# Editing a nanobody against a GAF domain-containing protein

The target is a GAF domain-containing protein from Alphaproteobacteria.

Target sequence: MTAAKRDLTVQDVADVVALATESADPRQVYRAAERLAAETIGWRLFTVLRYVEPAQAVERLYSSDEAAYPVGGRKPLSKIATPHGAMEHGEAFLAATKDEVRRAFFDHELIFSLGITAILNVPIRHAARRLGTINLCGEEGMYGPAEIVRGRVLAGLLAPTLLMARD

Starting nanobody, numbered sequentially along the chain: QVQLVESGGGLVRTGGSLRLSCAASGSISGVIIMKWYRQAPGLQREWIATIISIEDGEYASSVEGRFTGSRENEETVYLYLNNLEPEDTAVYYCEVLDKKTKKTYWGQGTQVTVSS

Computed backbone of the complex, before any changes:
């Protein structure tokens, strides 16, 4: 039995905006996004990555499961099979089935061990520049058009915080 | 019960290389995630690498590009330490996370000392 997702509200957005404008600690903003995503999108694993352009890598800024996916972990872009082109144009990437996850993610055995069979990556961008991603990892059937739209709102709310996470 | 043995530590000069190994044994029924940590004198233990498959891993920024992990099989992981500097001096630990039970197991550590 899965609890029904609730709609994202203007008050939810306002609450995250208020936190983002008042908090000196970016983790508070990430935790707020994590909680809101749990209530309105659903996830078994929630992470935030940034692009580290000088290193041509992604780095994890936030993780709902630090034991499995520690903060500060980096992976070179050359080791990421997921196509980046569509995401650079602002499109989300959805691996909707277990086989799609296996093909797209080299760490799929760890992913599967957490009960994850679907992954939604939502780009965080500013002025057409890639900043990072919100990564929502759950089960087949959890993610579709509504979840993508909600994810885009959350990604927009995180962009200022990621701009502050400079190289 | 999973048992871990680290080996391969020792004394090396700045710029040198070492290979650490971590072997897990015992009754294992799932995929084991193997991680490396280090602890320098007077400092907190630092995560440095997660080795998931033969060619897939994640590394802390402090060691990325210098340290490379490889996984021989589901029970044995290597960590190649290259271009070592005195600040790499630490006790190096491997950790196994049993994904089904969420229990972790640690080895006793292997000392790496990098001399100037």
């Amino acid at each position: 039995m899965t609890a029904a997702k609730r709609d994202l509200t203007v008050q939810d957005v306002a609450d995250v905006v208020a936190l983002a404008t008042e908090s000196a600690d970016p983790r508070q903003v990430y935790r707020a996004a994590e909680r809101l995503a749990a209530e309105t999108i659903g996830w078994r694993l929630f992470t935030v990555l940034r692009y580290v352009e000088p290193a041509q890598a992604v780095e994890r800024l936030y993780s709902s499961d630090e034991a499995a996916y520690p903060v500060g972990g980096r992976k070179p872009l050359s080791k990421i099979a997921t196509p980046h082109g569509a995401m650079e144009h602002g499109e989300a990437f959805l691996a909707a089935t277990k086989d799609e996850v296996r093909r797209a993610f080299f760490d799929h055995e760890l992913i599967f061990s957490l009960g994850i069979t679907a992954i939604l990556n939502v780009p965080i961008r500013h002025a057409a520049r890639r900043l990072g991603t919100i990564n929502l990892c759950g089960e087949e059937g959890m993610y579709g058009p509504a979840e993508i739209v909600r994810g885009r709102v959350l990604a927009g709310l995180l962009a200022p915080t990621l701009l502050m996470a400079r190289d | 019960q999973v048992q871990l043995v680290e080996s391969g530590g020792g004394l090396v000069r700045t710029g040198g290389s070492l290979r650490l190994s971590c072997a897990a044994s015992g009754s294992i029924s799932g995929v084991i995630i193997m991680k490396w940590y280090r602890q320098a004198p007077g400092l907190q233990r630092e995560w440095i690498a997660t080795i998931i498959s033969i060619e897939d891993g994640e590394y802390a920024s402090s060691v990325e590009g210098r340290f490379t992990g490889s996984r021989e099989n589901e029970e044995t992981v290597y960590l190649y330490l290259n271009n070592l500097e005195p600040e790499d001096t630490a006790v190096y630990y491997c950790e196994v996370l049993d994904k089904k039970t969420k229990k972790t197991y640690w080895g006793q550590g292997t000392q790496v000392t990098v001399s100037s």

All structures and effects on binding here are computed estimates, not measured results.

## CDR2 and the neighboring loops

Trial 1. The starting binder has no reliable pose, so its contacts are unknown. What is the net effect on binding of Glu55Gly and Asp56Gly, both in CDR2?

Prediction: A net loss. The pose stays uncertain, leaving no contacts to explain the result. The starting design remains the current lead.

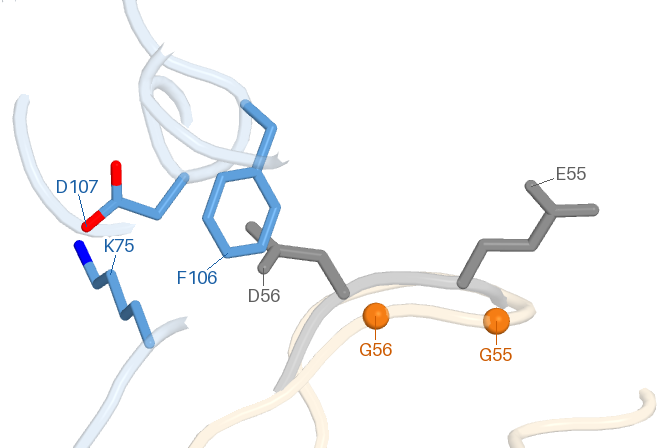
Glu55Gly and Asp56Gly with target Lys75, Phe106 and Asp107, showing old side chains in gray, new ones in orange and target residues in blue. In every panel, a dashed line is a polar contact in that particular model; the text goes by what most predictions agree on, which may be fewer bonds.

Trial 2. Again without known contacts, could you assess whether Lys35Leu in CDR1, Ile52His and Asp56Gln in CDR2, and Lys102Leu in CDR3 make a better or a worse binder?

Prediction: A worse binder. No dependable pose emerges to suggest why, and the edits are dropped.

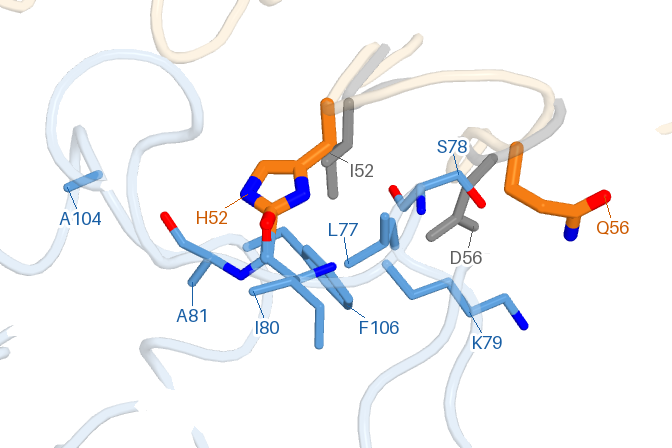
Ile52His and Asp56Gln with target Lys79, Ile80 and Phe106, the old binder laid onto the new pose.

Trial 3. Do Gly30Ser in CDR1, Ile52Leu in CDR2 and Lys99Val in CDR3, whose original contacts are also unknown, improve binding, or are they a liability?

Prediction: They improve binding, and this becomes the current lead. A credible pose appears: binder Val99 rests against target Ser113, Leu52 grazes target Lys75 and Leu110, and Ser30 makes no lasting contact. A compact, nonpolar valine may suit this helical surface better than lysine, though its contribution is not isolated.

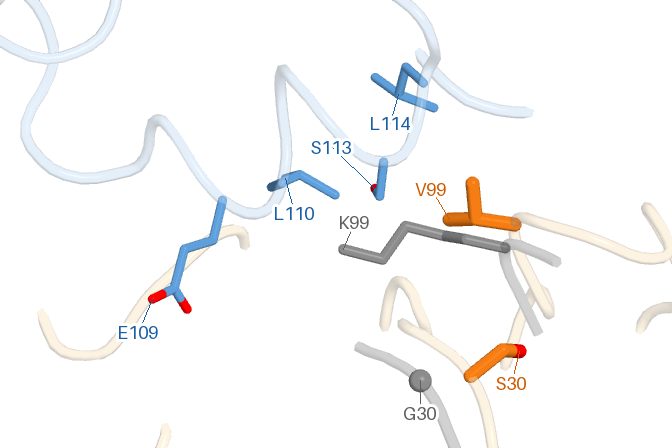
Lys99Val and Gly30Ser with target Glu109, Leu110, Ser113 and Leu114.

Trial 4. Binder Ile33 sits against target Ala68 and Leu110. Binder Asp56 forms a salt bridge with target Lys75 but lies near the like-charged Asp107. Binder Gly57 skims target Arg74 and Lys75, while Lys102 has no stable partner. What is the net effect of Ile33Leu, Asp56Tyr, Gly57Ile and Lys102Arg?

Prediction: A net gain, and all are carried forward. Binder Leu33 keeps the same partners, Tyr56 lies against target Lys75 and Asp107, and Ile57 brushes target Arg74. Binder Arg102 forms a salt bridge with target Asp65, and Val99 now reaches target Leu110. Relieved repulsion, added packing and the new charge pair may all help.

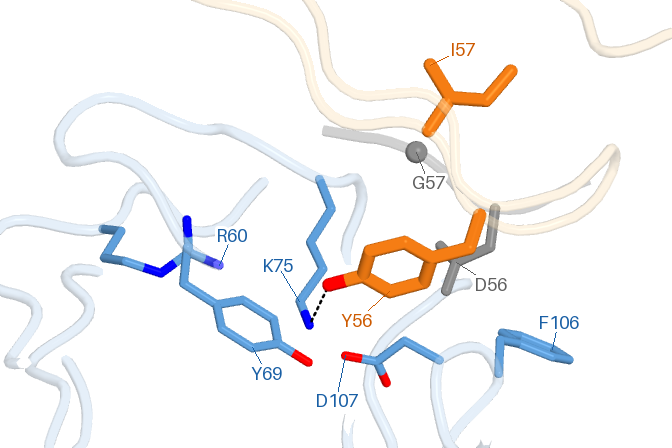
Asp56Tyr and Gly57Ile with target Arg60, Tyr69, Lys75, Phe106 and Asp107.

Trial 5. Binder Leu33 contacts target Ala68 and Leu110, Leu52 contacts target Asp107 and Leu110, and Glu58 pairs with target Arg60. Do Leu33Phe, Leu52Met and Glu58Arg make a better or a worse binder?

Prediction: A much worse binder, with no trustworthy pose, so the current lead stands. Binder Arg58 would face a like charge, and phenylalanine may be too bulky at position 33.

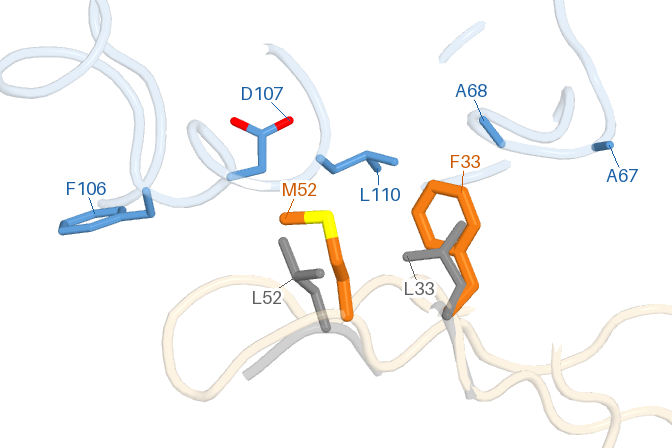
Leu33Phe and Leu52Met with target Ala68, Asp107 and Leu110, the variant laid onto the earlier design's pose.

## Along CDR2

Trial 6. Binder Ile54 has no consistent contact, and Glu55 only grazes target Lys79 and Phe106. Are Ile54Glu and Glu55Asp an improvement or a liability?

Prediction: An improvement, giving a new current lead. Binder Asp55 forms a salt bridge with target Lys79 and nestles against Phe106, while Glu54 stays free. Framework Glu64 also gains a salt bridge with target Arg74. The shorter acid at 55 probably places its charge better, although the two edits are not separated.

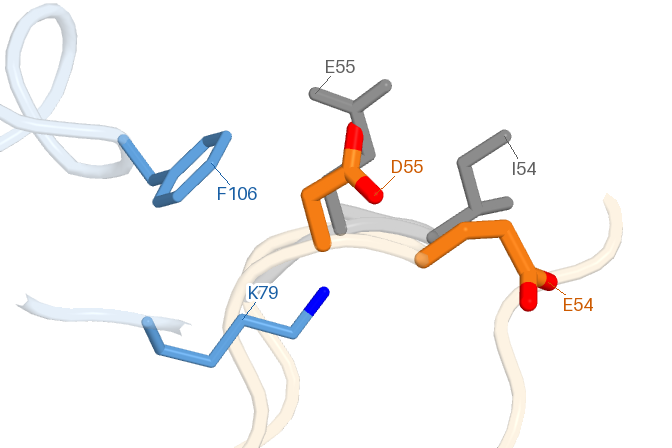
Glu55Asp and Ile54Glu with target Lys79 and Phe106.

Trial 7. Binder Ile28, in CDR1, has no regular partner, and Asp55 engages target Lys79 and Phe106. Binder Tyr56 hydrogen-bonds to target Lys75 and lies against it, Phe106 and Asp107. What is the net effect of Ile28Leu, Asp55Glu and Tyr56Asn?

Prediction: A net loss, so none is kept. Binder Leu28 and Glu55 make no lasting contact, Asn56 only skims target Lys75 and Asp107, and Leu52 loses target Asp107. Losing the salt bridge and the ring's broad surface is the likely cost.

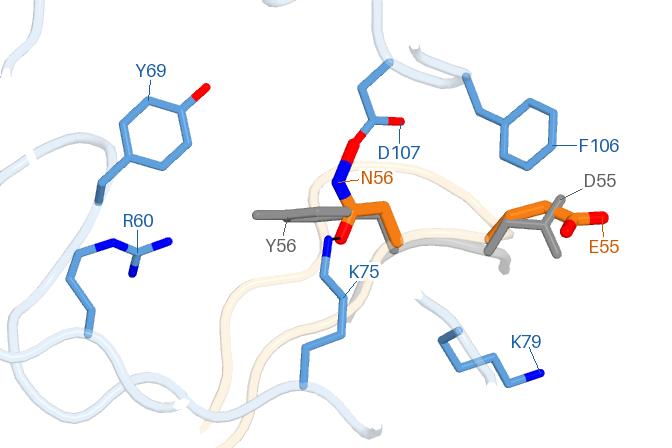
Tyr56Asn and Asp55Glu with target Lys75, Lys79, Phe106 and Asp107.

Trial 8. Binder Lys35 hydrogen-bonds to the backbone of target Ala67, and Leu52 leans on target Asp107 and Leu110. Binder Glu54 is free, and Asp55 meets target Lys79 and Phe106. How would you judge Lys35Trp, Leu52Asn, Glu54Leu and Asp55Glu: a better binder or a worse one?

Prediction: A far worse binder, which is set aside. The pose becomes unreliable. Tryptophan may crowd the site of the hydrogen bond, and asparagine may be too polar beside target Leu110, but no single edit can be blamed.

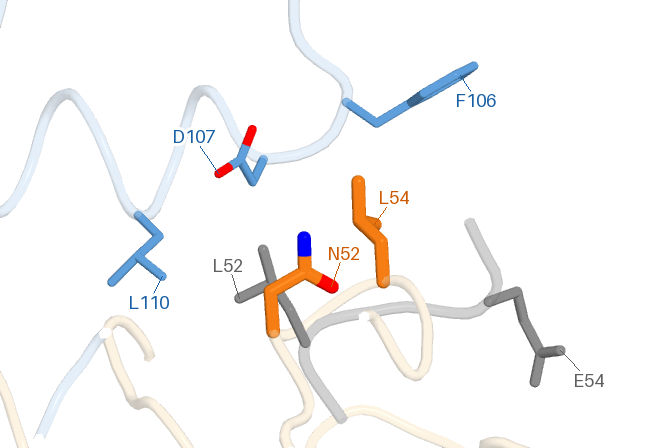
Leu52Asn and Glu54Leu with target Phe106, Asp107 and Leu110, the variant laid onto the earlier design's pose.

Trial 9. The backbone of binder Tyr59 hydrogen-bonds to the backbone of target Arg74, in a strand. Does Tyr59Asp improve binding, or is it a liability?

Prediction: It is a serious liability, and Tyr59 stays. The backbone bond survives, but CDR2's contacts shift. Binder Leu52 trades target Asp107 and Leu110 for Phe106, Tyr56 loses its hydrogen bond to target Lys75 while reaching Lys79, and Glu58 meets target Lys75. The ring at 59 may help hold CDR2 in position.

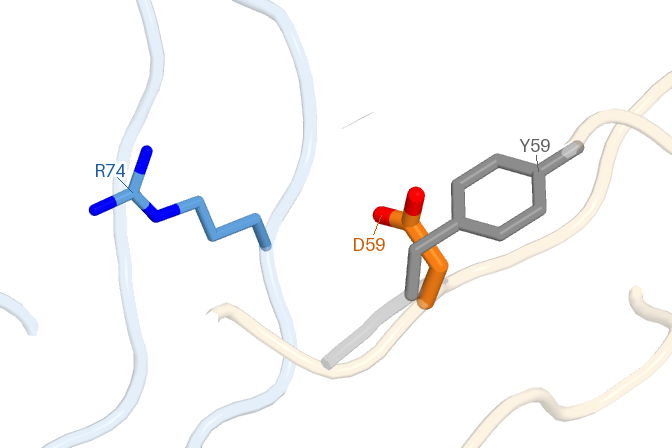
Tyr59Asp with target Arg74.

## CDR1 and the rest of the binding face

Trial 10. Binder Val31 rests on target Glu109 and Ser113, Leu33 on target Ala68 and Leu110, and Glu58 pairs with target Arg60. What is the net effect of Val31Leu, Leu33Met and Glu58Tyr?

Prediction: A large net loss, leaving the current lead unchanged. No dependable pose remains. As in trial 5, binder Leu33 and the acid at 58 are replaced together, so either could matter, as could extra bulk at 31.

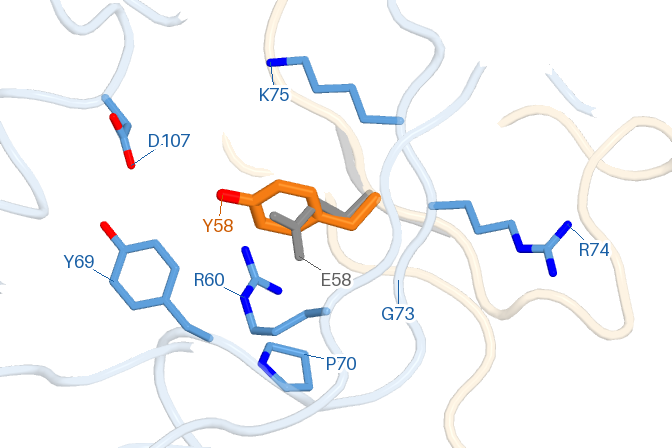
Glu58Tyr with target Arg60, Gly73, Arg74 and Lys75.

Trial 11. Binder Ile32, in CDR1, makes no persistent contact with the target. Could you assess whether Ile32Asn gives a better or a worse binder?

Prediction: A better binder, which becomes the current lead. Binder Asn32 has no stable partner either, and Val99 loses target Ser113, so the contacts do not explain the gain. A polar residue might suit solvent exposure or the loop's shape.

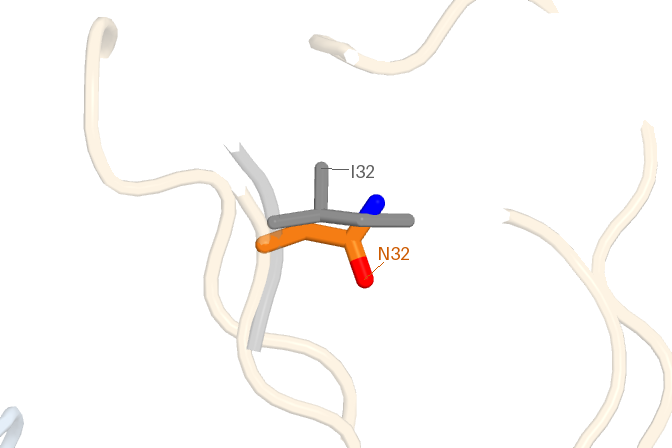
Ile32Asn, with no target residue close enough to be drawn.

Trial 12. Binder Asp55 still meets target Lys79 and Phe106, and Tyr56 spans target Lys75, Phe106 and Asp107. Do Asp55Glu and Tyr56Asn, now without Ile28Leu, help binding or hinder it?

Prediction: They hinder it greatly and are discarded. Binder Glu55 hardly reaches target Lys79, Asn56 hydrogen-bonds to target Lys75 and Asp107, and Leu52 loses target Asp107. Binder Val31, Leu97 and Val99 pick up target Leu110, Ala68 and Ser113, respectively. These gains apparently cannot replace the salt bridge and aromatic packing.

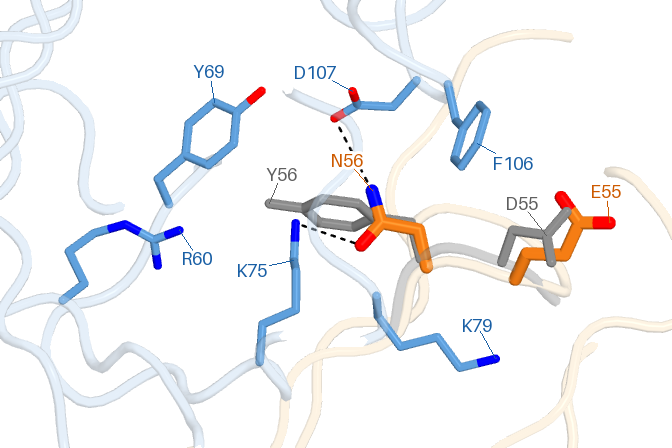
Tyr56Asn and Asp55Glu with target Lys75, Lys79, Phe106 and Asp107.

Trial 13. Binder Ile57 brushes target Arg74 and Lys75. In CDR3, Leu97 sits on target Ala67 and Arg102 pairs with target Asp65. What is the net effect of Ile57Pro, Leu97Asn and Arg102Asp?

Prediction: A large net loss, with no credible pose, and the current lead holds. Proline could distort CDR2, asparagine gives up nonpolar surface, and binder Asp102 would likely repel target Asp65.

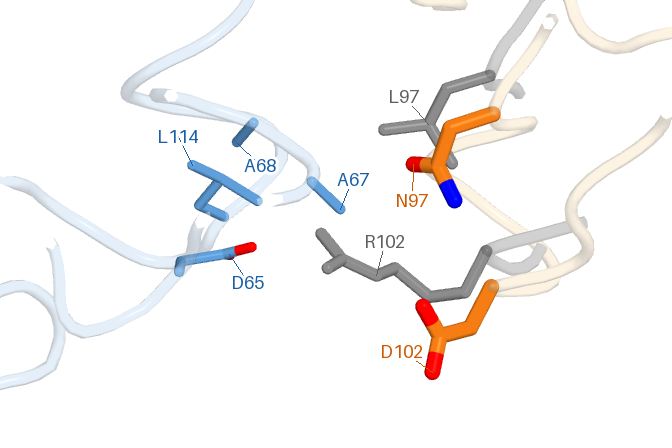
Arg102Asp and Leu97Asn with target Asp65, Ala67, Ala68 and Leu114.

Trial 14. Binder Val31 lies against the target's helical Glu109 and Ser113. Does Val31Gln make a better or a worse binder?

Prediction: A much worse binder, so Val31 stays. Binder Gln31 finds no lasting partner, Leu52 loses target Leu110, and Asp55 loses target Lys79 and Phe106. The compact valine probably seats CDR1 in a way that also supports CDR2.

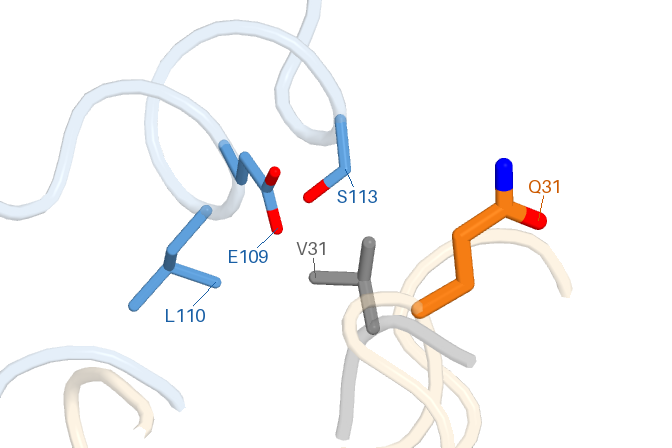
Val31Gln with target Glu109, Leu110 and Ser113.

Trial 15. Binder Leu52 contacts target Asp107 and Leu110. Does Leu52Ile improve binding, or is it a liability?

Prediction: It is a major liability, and Leu52 is retained. Binder Ile52 keeps only target Leu110. Binder Val99 regains target Ser113, but Asp55 loses target Lys79 and Phe106, and Tyr56 also loses Phe106. Branching closer to the backbone may displace the loop.

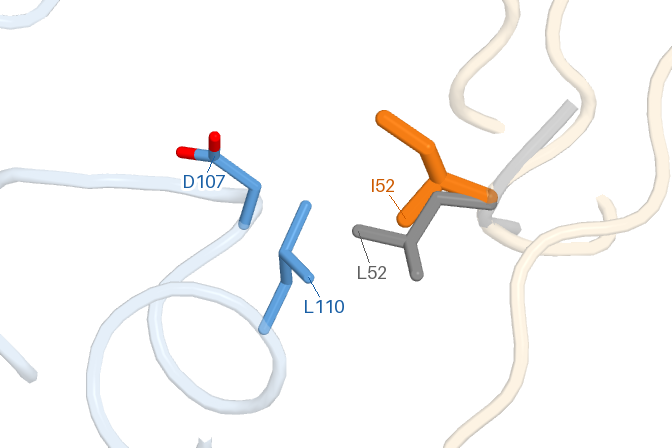
Leu52Ile with target Asp107 and Leu110.

## The whole interface

The best design comes from trial 11. It has a well-defined modelled interface and is predicted to bind far better than the start.

Its sequence: QVQLVESGGGLVRTGGSLRLSCAASGSISSVNLMKWYRQAPGLQREWIATILSEDYIEYASSVEGRFTGSRENEETVYLYLNNLEPEDTAVYYCEVLDVKTRKTYWGQGTQVTVSS

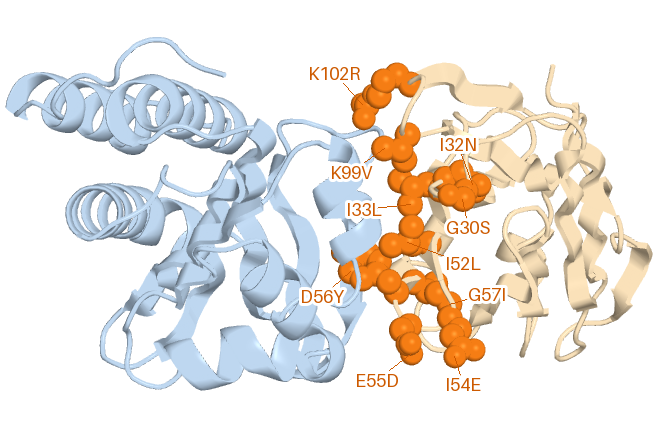
The whole final complex, with the target pale blue, the binder pale orange and side chains that differ from the start as orange spheres.

The predictions favor aliphatic side chains against the target's Glu109 to Leu114 helix and Ala67 to Ala68 loop, supplied by binder Val31, Leu33, Leu52, Leu97 and Val99. Shape counts: leucine outperforms isoleucine at 52.

Around this packing, they favor complementary charges: binder Asp55 with target Lys79, Glu58 with Arg60, Glu64 with Arg74, and Arg102 with Asp65. Binder Tyr56 covers target Lys75, Phe106 and Asp107, while Lys35 and Tyr59 hydrogen-bond to the target's backbone. Framework Trp47 rests on target Pro70, Gly72 and Gly73, though it is never varied. Away from the contacts, asparagine is preferred to isoleucine at binder position 32.

Single edits argue against binder Gln31, Ile52 and Asp59, and the Glu55 and Asn56 pair is also disfavored. With less certainty, because they come among other edits, the predictions advise against charge reversals at 58 or 102 and bulky aromatics at 33 or 35.